Client: A phenylalanine stands out among the charged residues of one helix in my target, an IS200-family transposase from Gammaproteobacteria. My binder is an antibody Fv.

Target: MSLKIEGSLPSFENSFHFHAIAKYRSKVFSPEIAERTEALLFEKSKELGWTIVEFAADEDHIHFLIKSDSEPSQIAHRLFGYSSFALRKEFPELKELNKNQFWASEQCNCISNKSHYDNTVAYIKRHQKV

Starting Fv: VH: EVQLVQSGAEVKKPGESLRISCKGSGYDFTNYFISWVRQMPGKGLEWMGRIYPGDSYINYSPSFQGHVTLSADKSISTAYLQWSSLKASDTAIYYCARGGTFMALGFASWGQGTLVTVSS VL: DIQMTQSPSSLSASVGDRVTITCRASQSVISLLNWYQQKPGKAPKLLIYAADSLESGVPSRFSGRLSGTDFTLTISSLQPEDFATYYCQQSYLPPRTFGQGTKVEIK

The predicted pose of the binder on its target:
């Protein structure tokens, strides 16, 4: 799993800012696919006892802030592995475009303090759309 | 705070056209689906369809496909529900609604409703 | 389309009663099932989202549960302001279908 992790553990309130880019920088996030991605990440996180605080999708990437007591690599493995499989199964056009994997790049910033947390929330909210 | 304000009640005759509106404020109008929900007199709630104002992506319920048109004018943060030819069976209250923090979950914000009466 | 079957269609209850309303989905919606309360002349109000998560400002006497495709809304001790019509709605796939509603009336 090629996850780029920045910042130190333990993070502020077990909080992590994830950023993931779709393979080939394909403009895959129609409103429908963005909504589905949000639902899949929310549902998997709920199953695992994790809390997604904010989510945003753009044309070719997503951002979210998550609270979890798991290691960032485990969080990424469970969420991006699941969403890649589920999205390609549900949307045949994504399967044709990205046969073997959906996510090309995954990055985690460990939240360092309350100010960083609050700024990340505001950033994701603004990034939900232009 | 998120607010959805709908246009006023309408009294129409069969065959007439109509467009009703839902104006959103307190959030980025282009980033959230607006759904339309019908409630016929004494009946339950029916999801009619939704529009994503940012790019005009639309889903219609099969029951309403071809019977109504959804549109939006993002320059004035307003979504529209439109009929080209009303029928008496279109008599109902029509709500617009938006999701909360996560758009894939429940409708946390609702308009006040627009009563449309279609009678001879 | 995913069918949402609500039961009962109506019920009569007294203040203080425990009330349970059931909603069944025709296929899996995972946990993407929401509950609304509607009083006469008013827009619906979101009570519970994602099967069991309480919306902000909603009293703790409301709760939701899921088991497979069966969902329940429970009011642990019915209050005068809880006499209303309740709707379930799936948000898993468009069309985002509602159940037909359950009217809770004073006995």
């Amino acid at each position: 799993m090629s996850l780029k992790i920045e910042g130190s553990l333990p993070s502020f309130e077990n909080s992590f800012h994830f950023h993931a880019i779709a393979k080939y920088r394909s403009k895959v996030f129609s409103p429908e696919i963005a909504e589905r991605t949000e639902a899949l990440l929310f549902e998997k996180s709920k199953e695992l006892g994790w809390t997604i605080v904010e989510f945003a999708a753009d044309e070719d990437h997503i951002h979210f802030l998550i609270k979890s007591d798991s290691e960032p690599s485990q969080i990424a493995h469970r969420l991006f592995g699941y969403s890649s499989f589920a999205l390609r199964k549900e949307f045949p056009e994504l399967k044709e475009l990205n046969k073997n994997q959906f996510w090309a790049s995954e990055q985690c910033n460990c939240i360092s303090n309350k100010s960083h947390y609050d700024n990340t929330v505001a950033y994701i909210k603004r990034h939900q759309k232009v | 705070e998120v607010q959805l304000v709908q246009s006023g009640a309408e009294v129409k005759k069969p065959g007439e056209s109509l467009r009703i509106s839902c104006k959103g404020s307190g959030y980025d109008f282009t980033n959230y689906f607006i759904s339309w929900v019908r409630q016929m007199p004494g009946k339950g709630l029916e999801w009619m369809g939704r529009i994503y104002p940012g790019d005009s992506y639309i889903n219609y319920s099969p029951s309403f496909q071809g019977h109504v048109t959804l549109s939006a004018d993002k320059s004035i943060s307003t979504a529209y529900l439109q009929w080209s030819s009303l029928k008496a069976s279109d008599t109902a209250i029509y709500y617009c609604a938006r999701g909360g923090t996560f758009m894939a979950l429940g409708f946390a914000s609702w308009g006040q409703g627009t009563l449309v009466t279609v009678s001879s | 389309d995913i069918q949402m079957t609500q039961s009962p269609s109506s019920l009569s209850a007294s203040v203080g009663d425990r009330v349970t309303i059931t909603c069944r989905a025709s296929q899996s919606v995972i946990s993407l099932l929401n509950w609304y309360q509607q009083k006469p002349g008013k827009a619906p109000k979101l009570l519970i989202y994602a099967a069991d998560s309480l919306e902000s400002g909603v009293p703790s006497r409301f709760s939701g549960r899921l088991s497979g495709t069966d969902f329940t809304l429970t009011i642990s001790s019915l209050q005068p302001e809880d006499f209303a019509t309740y709707y379930c709605q799936q948000s898993y796939l468009p069309p985002r279908t509602f159940g037909q509603g359950t009217k809770v009336e004073i006995k």

Consultant: That is Phe42. Binder residues take the prefix H: or L:, numbered sequentially along each chain; unprefixed residues are the target's. All structures and binding changes here are predictions, not measurements. Each mutant builds on, and is compared with, the best design so far, the reference.

Client: What does H:Y52H/L:S53I do?

Consultant: It ranks about the same, so the reference stays. In CDR-H2, H:His52 rests against Pro31 as the tyrosine did. In CDR-L2, L:Ile53 reaches Phe42, which the serine did not, without net benefit.

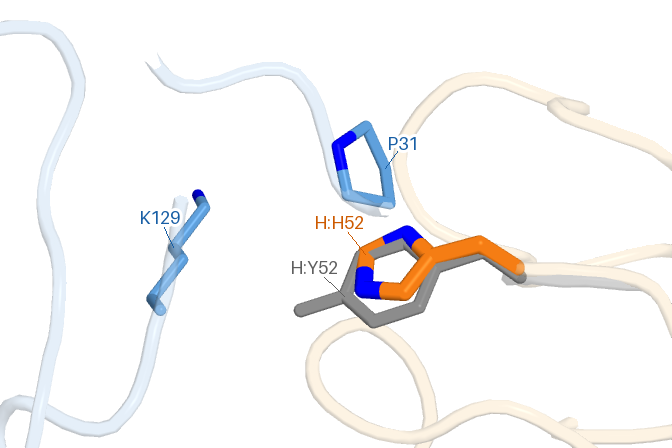
H:Y52H near Pro31 and Lys129, with the old side chain gray, the new orange and target residues blue. Dashes in these pictures mark polar contacts in a single prediction; only those that persist from model to model count as bonds in the text.

Client: And H:Y32G/H:Y52H?

Consultant: The modelled interface improves, making this the reference. H:Tyr32 in CDR-H1 had no stable contact; the glycine grazes Val130, H:His52 touches both Pro31 and Val130, and H:Asn31 gains a hydrogen bond to the Gln128 backbone. Smaller residues may admit the target's tail, though neither replacement is tested alone.

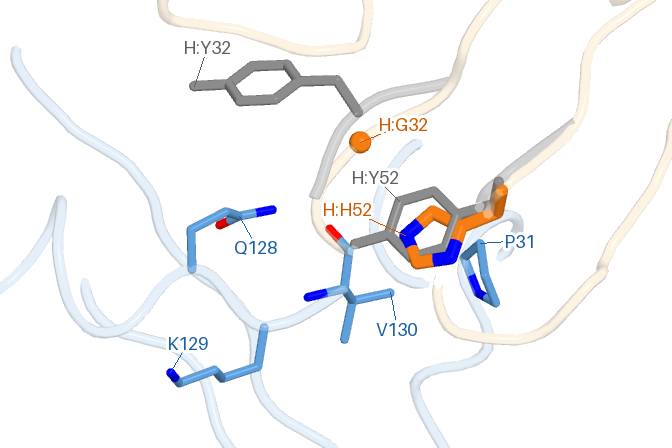
H:Y32G/H:Y52H with Pro31, Gln128, Lys129 and Val130.

Client: How about H:F102H, in CDR-H3?

Consultant: That is expected to reduce affinity sharply. The phenylalanine lay against Glu38, Ile52, Val53 and Phe55. Histidine hydrogen-bonds to Glu38 and the Val53 backbone and meets Phe42 and Glu54, but leaves Ile52 and Phe55. Polar bonds apparently cannot make up for that hydrophobic contact.

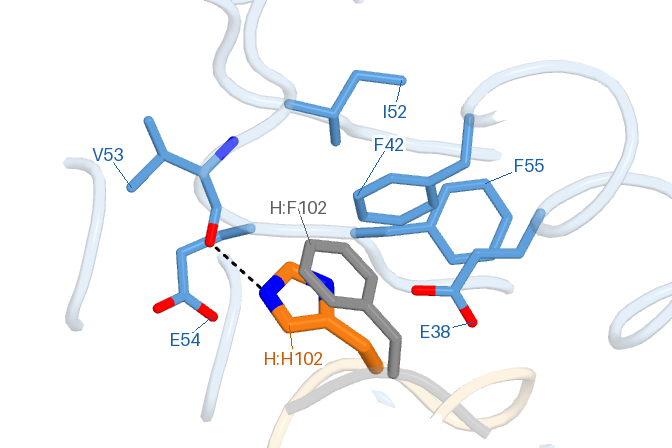
H:F102H amid Glu38, Phe42, Ile52 and Phe55.

Client: What happens with H:Y57I/H:L105E?

Consultant: It ranks far worse, with no reliable binding arrangement. H:Tyr57 in CDR-H2 touched Pro31 and hydrogen-bonded to Glu32, while H:Leu105 in CDR-H3 covered Phe42. Losing the hydroxyl could hurt, as could placing a carboxylate against an aromatic face.

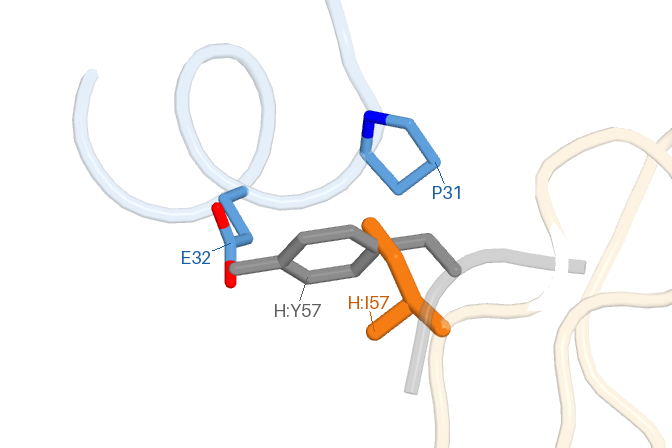
H:Y57I near Pro31 and Glu32.

Client: And L:A50L/L:D52Y, in CDR-L2?

Consultant: The modelled interface deteriorates badly, leaving the antibody's placement uncertain. L:Ala50 touched Phe42 and bonded to Lys46 through its backbone; L:Asp52 formed a salt bridge with that lysine. Leucine may crowd the helix, and tyrosine cannot supply the charge.

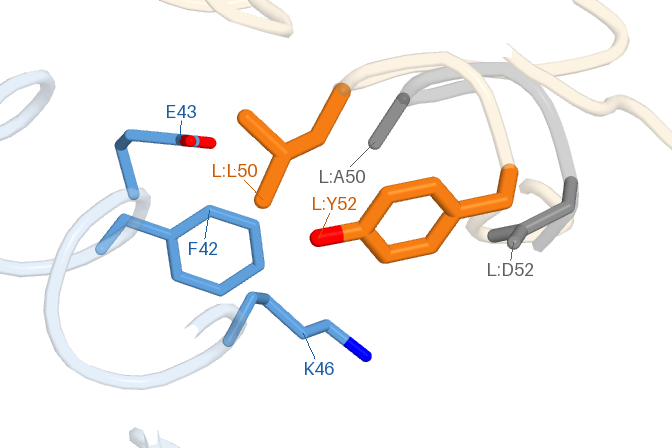
L:A50L/L:D52Y facing Phe42, Glu43 and Lys46.

Client: What of H:H52V/H:A104H?

Consultant: This is expected to be a much weaker binder. H:Val52 keeps Pro31 but loses Val130. In CDR-H3, H:His104 retains alanine's backbone bond to Glu38 and contact with Ala39, adding another Glu38 bond and contact with Phe42. However, H:Asn31 stops leaning on Gln128 and L:Ala50 leaves Phe42, so the added bulk may displace other loops.

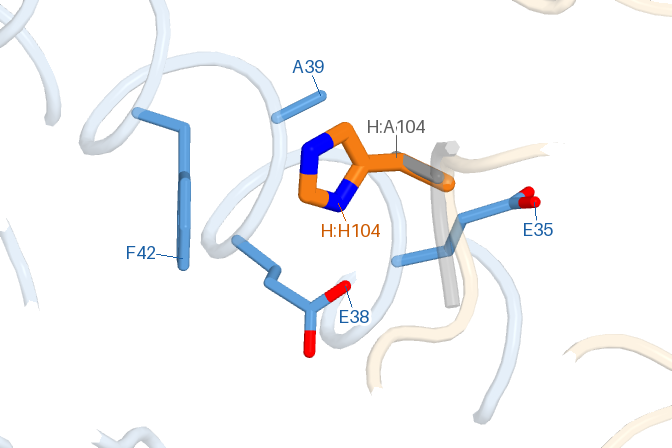
H:A104H with Glu35, Glu38, Ala39 and Phe42.

Client: How does H:D55K fare?

Consultant: It is expected to enhance affinity and becomes the reference. The CDR-H2 aspartate only touched Pro31; lysine keeps that contact and adds a salt bridge to Glu59. Positive charge seems to suit this acidic edge.

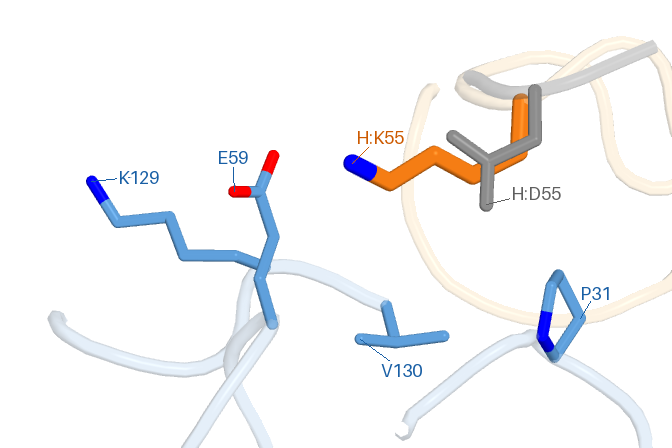
H:D55K near Pro31, Glu59, Lys129 and Val130.

Client: And H:N31T/H:F102E?

Consultant: That mutant ranks far worse. H:Thr31 still touches Gln128 and Lys129 but lacks asparagine's bond to the Gln128 backbone. H:Glu102 gives up Ile52 and Phe55 and sits close to Glu54, where like charges probably repel. Either replacement could contribute.

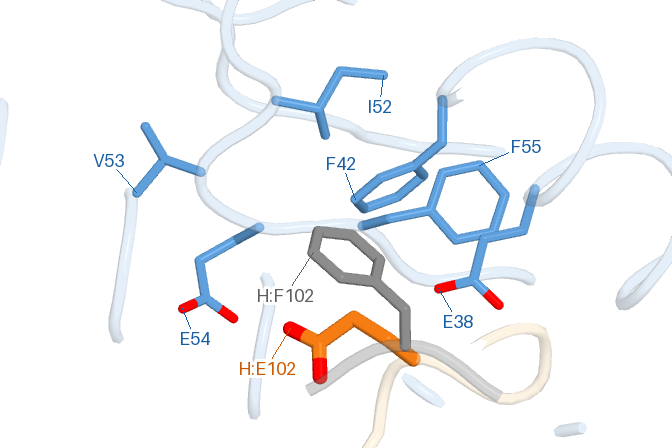
H:F102E with Glu38, Ile52, Glu54 and Phe55.

Client: What about L:R96L, in CDR-L3?

Consultant: It is expected to be a weaker binder. The arginine only brushes Glu35 in the reference, though they formed a salt bridge in the starting design. Leucine has no lasting contact, so I infer that the charge helps even at a distance.

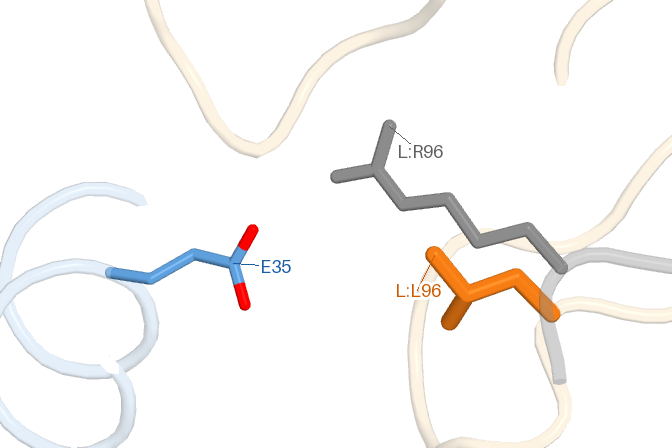
L:R96L near Glu35.

Client: Where does H:R50A/H:H52L land?

Consultant: Far down: it ranks much worse, and no convincing complex emerges. Alanine removes the salt bridge from H:Arg50 in CDR-H2 to Glu35, while leucine replaces the ring touching Pro31 and Val130. Leaving Glu35 short of a partner is a plausible, unproven cause.

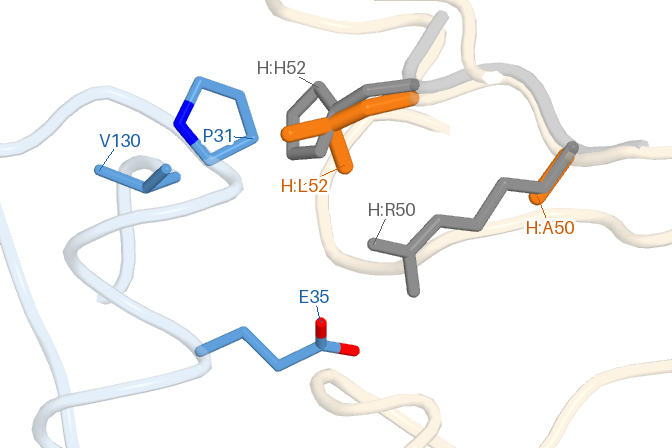
H:R50A/H:H52L overlaid on the reference pose, with Pro31, Glu35 and Val130.

Client: And H:Y57W?

Consultant: The modelled interface deteriorates markedly. Tryptophan touches Ser30 and Pro31 but loses tyrosine's contact and hydrogen bond with Glu32. Together with the isoleucine mutant, this suggests that tyrosine's shape or hydroxyl matters more than hydrophobicity.

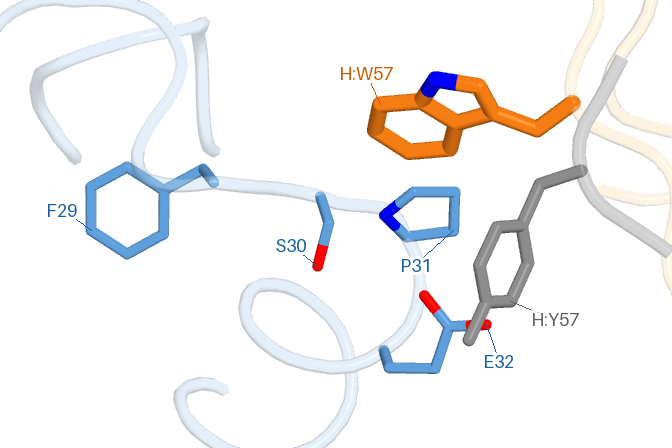
H:Y57W beside Phe29, Ser30, Pro31 and Glu32.

Client: What does H:F33Y/H:F102A give?

Consultant: It is expected to reduce affinity greatly, and its binding mode is unresolved. H:Phe33 in CDR-H1, which lay against Pro31, acquires a hydroxyl. H:Ala102 is presumably too short to reach Ile52 and Phe55, consistent with the other replacements there.

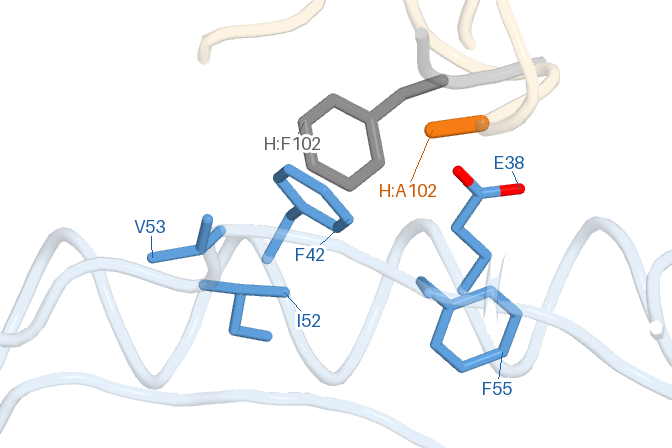
H:F102A with Glu38, Phe42, Ile52 and Phe55.

Client: How about H:F33G/L:S31N?

Consultant: It is expected to be a far weaker binder, without a dependable docking position. Glycine removes the ring from Pro31, and asparagine may disturb the hydrogen bond from L:Ser31 in CDR-L1 to Glu43. Their effects cannot be separated.

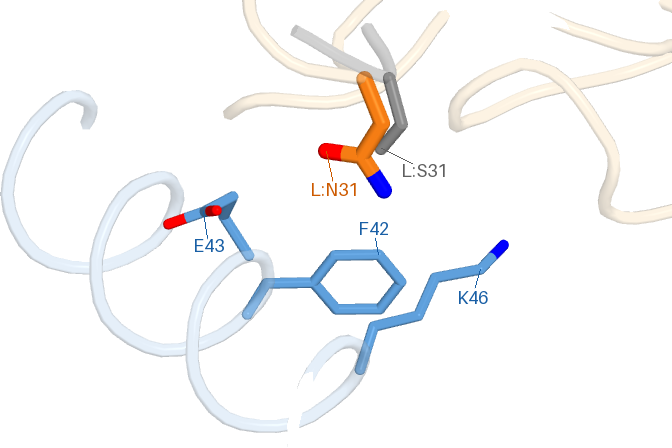
L:S31N facing Phe42, Glu43 and Lys46.

Client: And H:R50Y/H:L105V?

Consultant: This ranks much worse, with the complex poorly defined. Tyrosine cannot reproduce arginine's salt bridge to Glu35, and valine has less reach toward Phe42 than leucine. Both losses could matter.

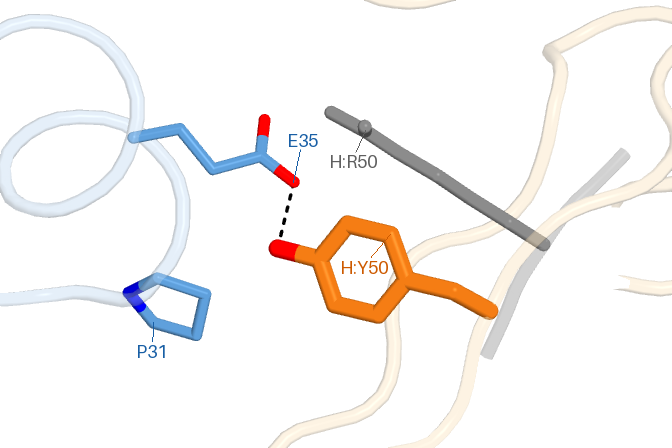
H:R50Y near Pro31 and Glu35.

Client: What about H:L105F/L:S53I?

Consultant: The modelled interface improves, and this becomes the reference. H:Phe105 takes over leucine's contact with Phe42, and L:Ile53 adds one the serine lacked. H:Phe102 also gains Phe42 and Glu54, and H:Met103 gains Phe55. A fuller hydrophobic cluster is the likely reason. L:S53I brought no net gain in its earlier pairing, but neither replacement is isolated.

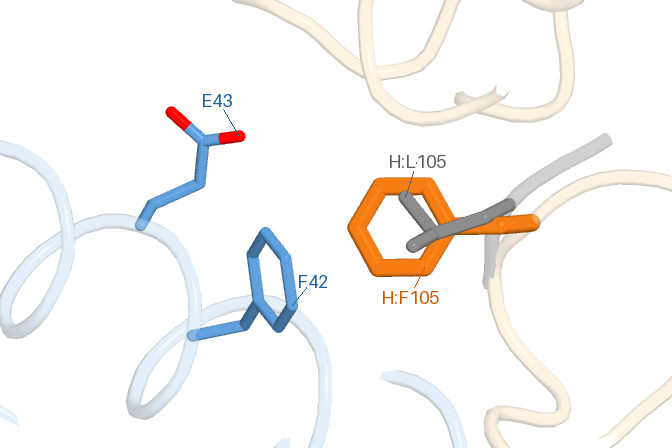
H:L105F beside Phe42 and Glu43.

Client: Which design is best overall?

Consultant: That last one, carrying H:Y32G/H:Y52H/H:D55K/H:L105F/L:S53I. It ranks far better than the start, with a confidently predicted interface.

Final Fv: VH: EVQLVQSGAEVKKPGESLRISCKGSGYDFTNGFISWVRQMPGKGLEWMGRIHPGKSYINYSPSFQGHVTLSADKSISTAYLQWSSLKASDTAIYYCARGGTFMAFGFASWGQGTLVTVSS VL: DIQMTQSPSSLSASVGDRVTITCRASQSVISLLNWYQQKPGKAPKLLIYAADILESGVPSRFSGRLSGTDFTLTISSLQPEDFATYYCQQSYLPPRTFGQGTKVEIK

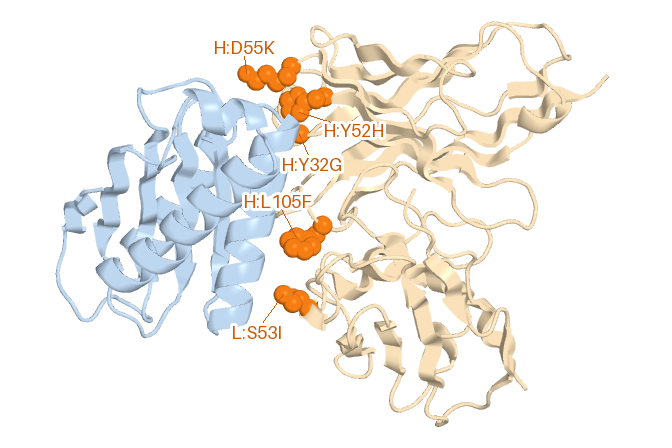
The final complex, target pale blue and binder pale orange, with changed side chains as orange spheres.

Client: So what does this target want?

Consultant: The predictions favor a hydrophobic center with matched charges around it. H:Phe102 and H:Met103 cover the patch by Phe55, while H:Phe102, H:Phe105, L:Ile53 and small L:Ala50 surround Phe42. The backbone of H:Met103 and H:Ala104 holds Glu38.

Around that center, they favor positive H:Arg50 and L:Arg96 for Glu35, H:Lys55 for Glu59, negative L:Asp52 for Lys46, and L:Ser31's hydroxyl for Glu43. Pro31 suits the rings of H:Phe33, H:His52 and H:Tyr57, although the last no longer bonds to Glu32 in the final model. H:Asn31 and tiny H:Gly32 bond to the tail's backbone.

They argue against polar or small residues at H:102, tryptophan at H:57 and removing the charge at L:96. Less certainly, since these replacements came in pairs, avoid bulk at H:104 or L:50, acid or a shorter side chain at H:105, and losing H:Phe33, H:Arg50 or L:Asp52.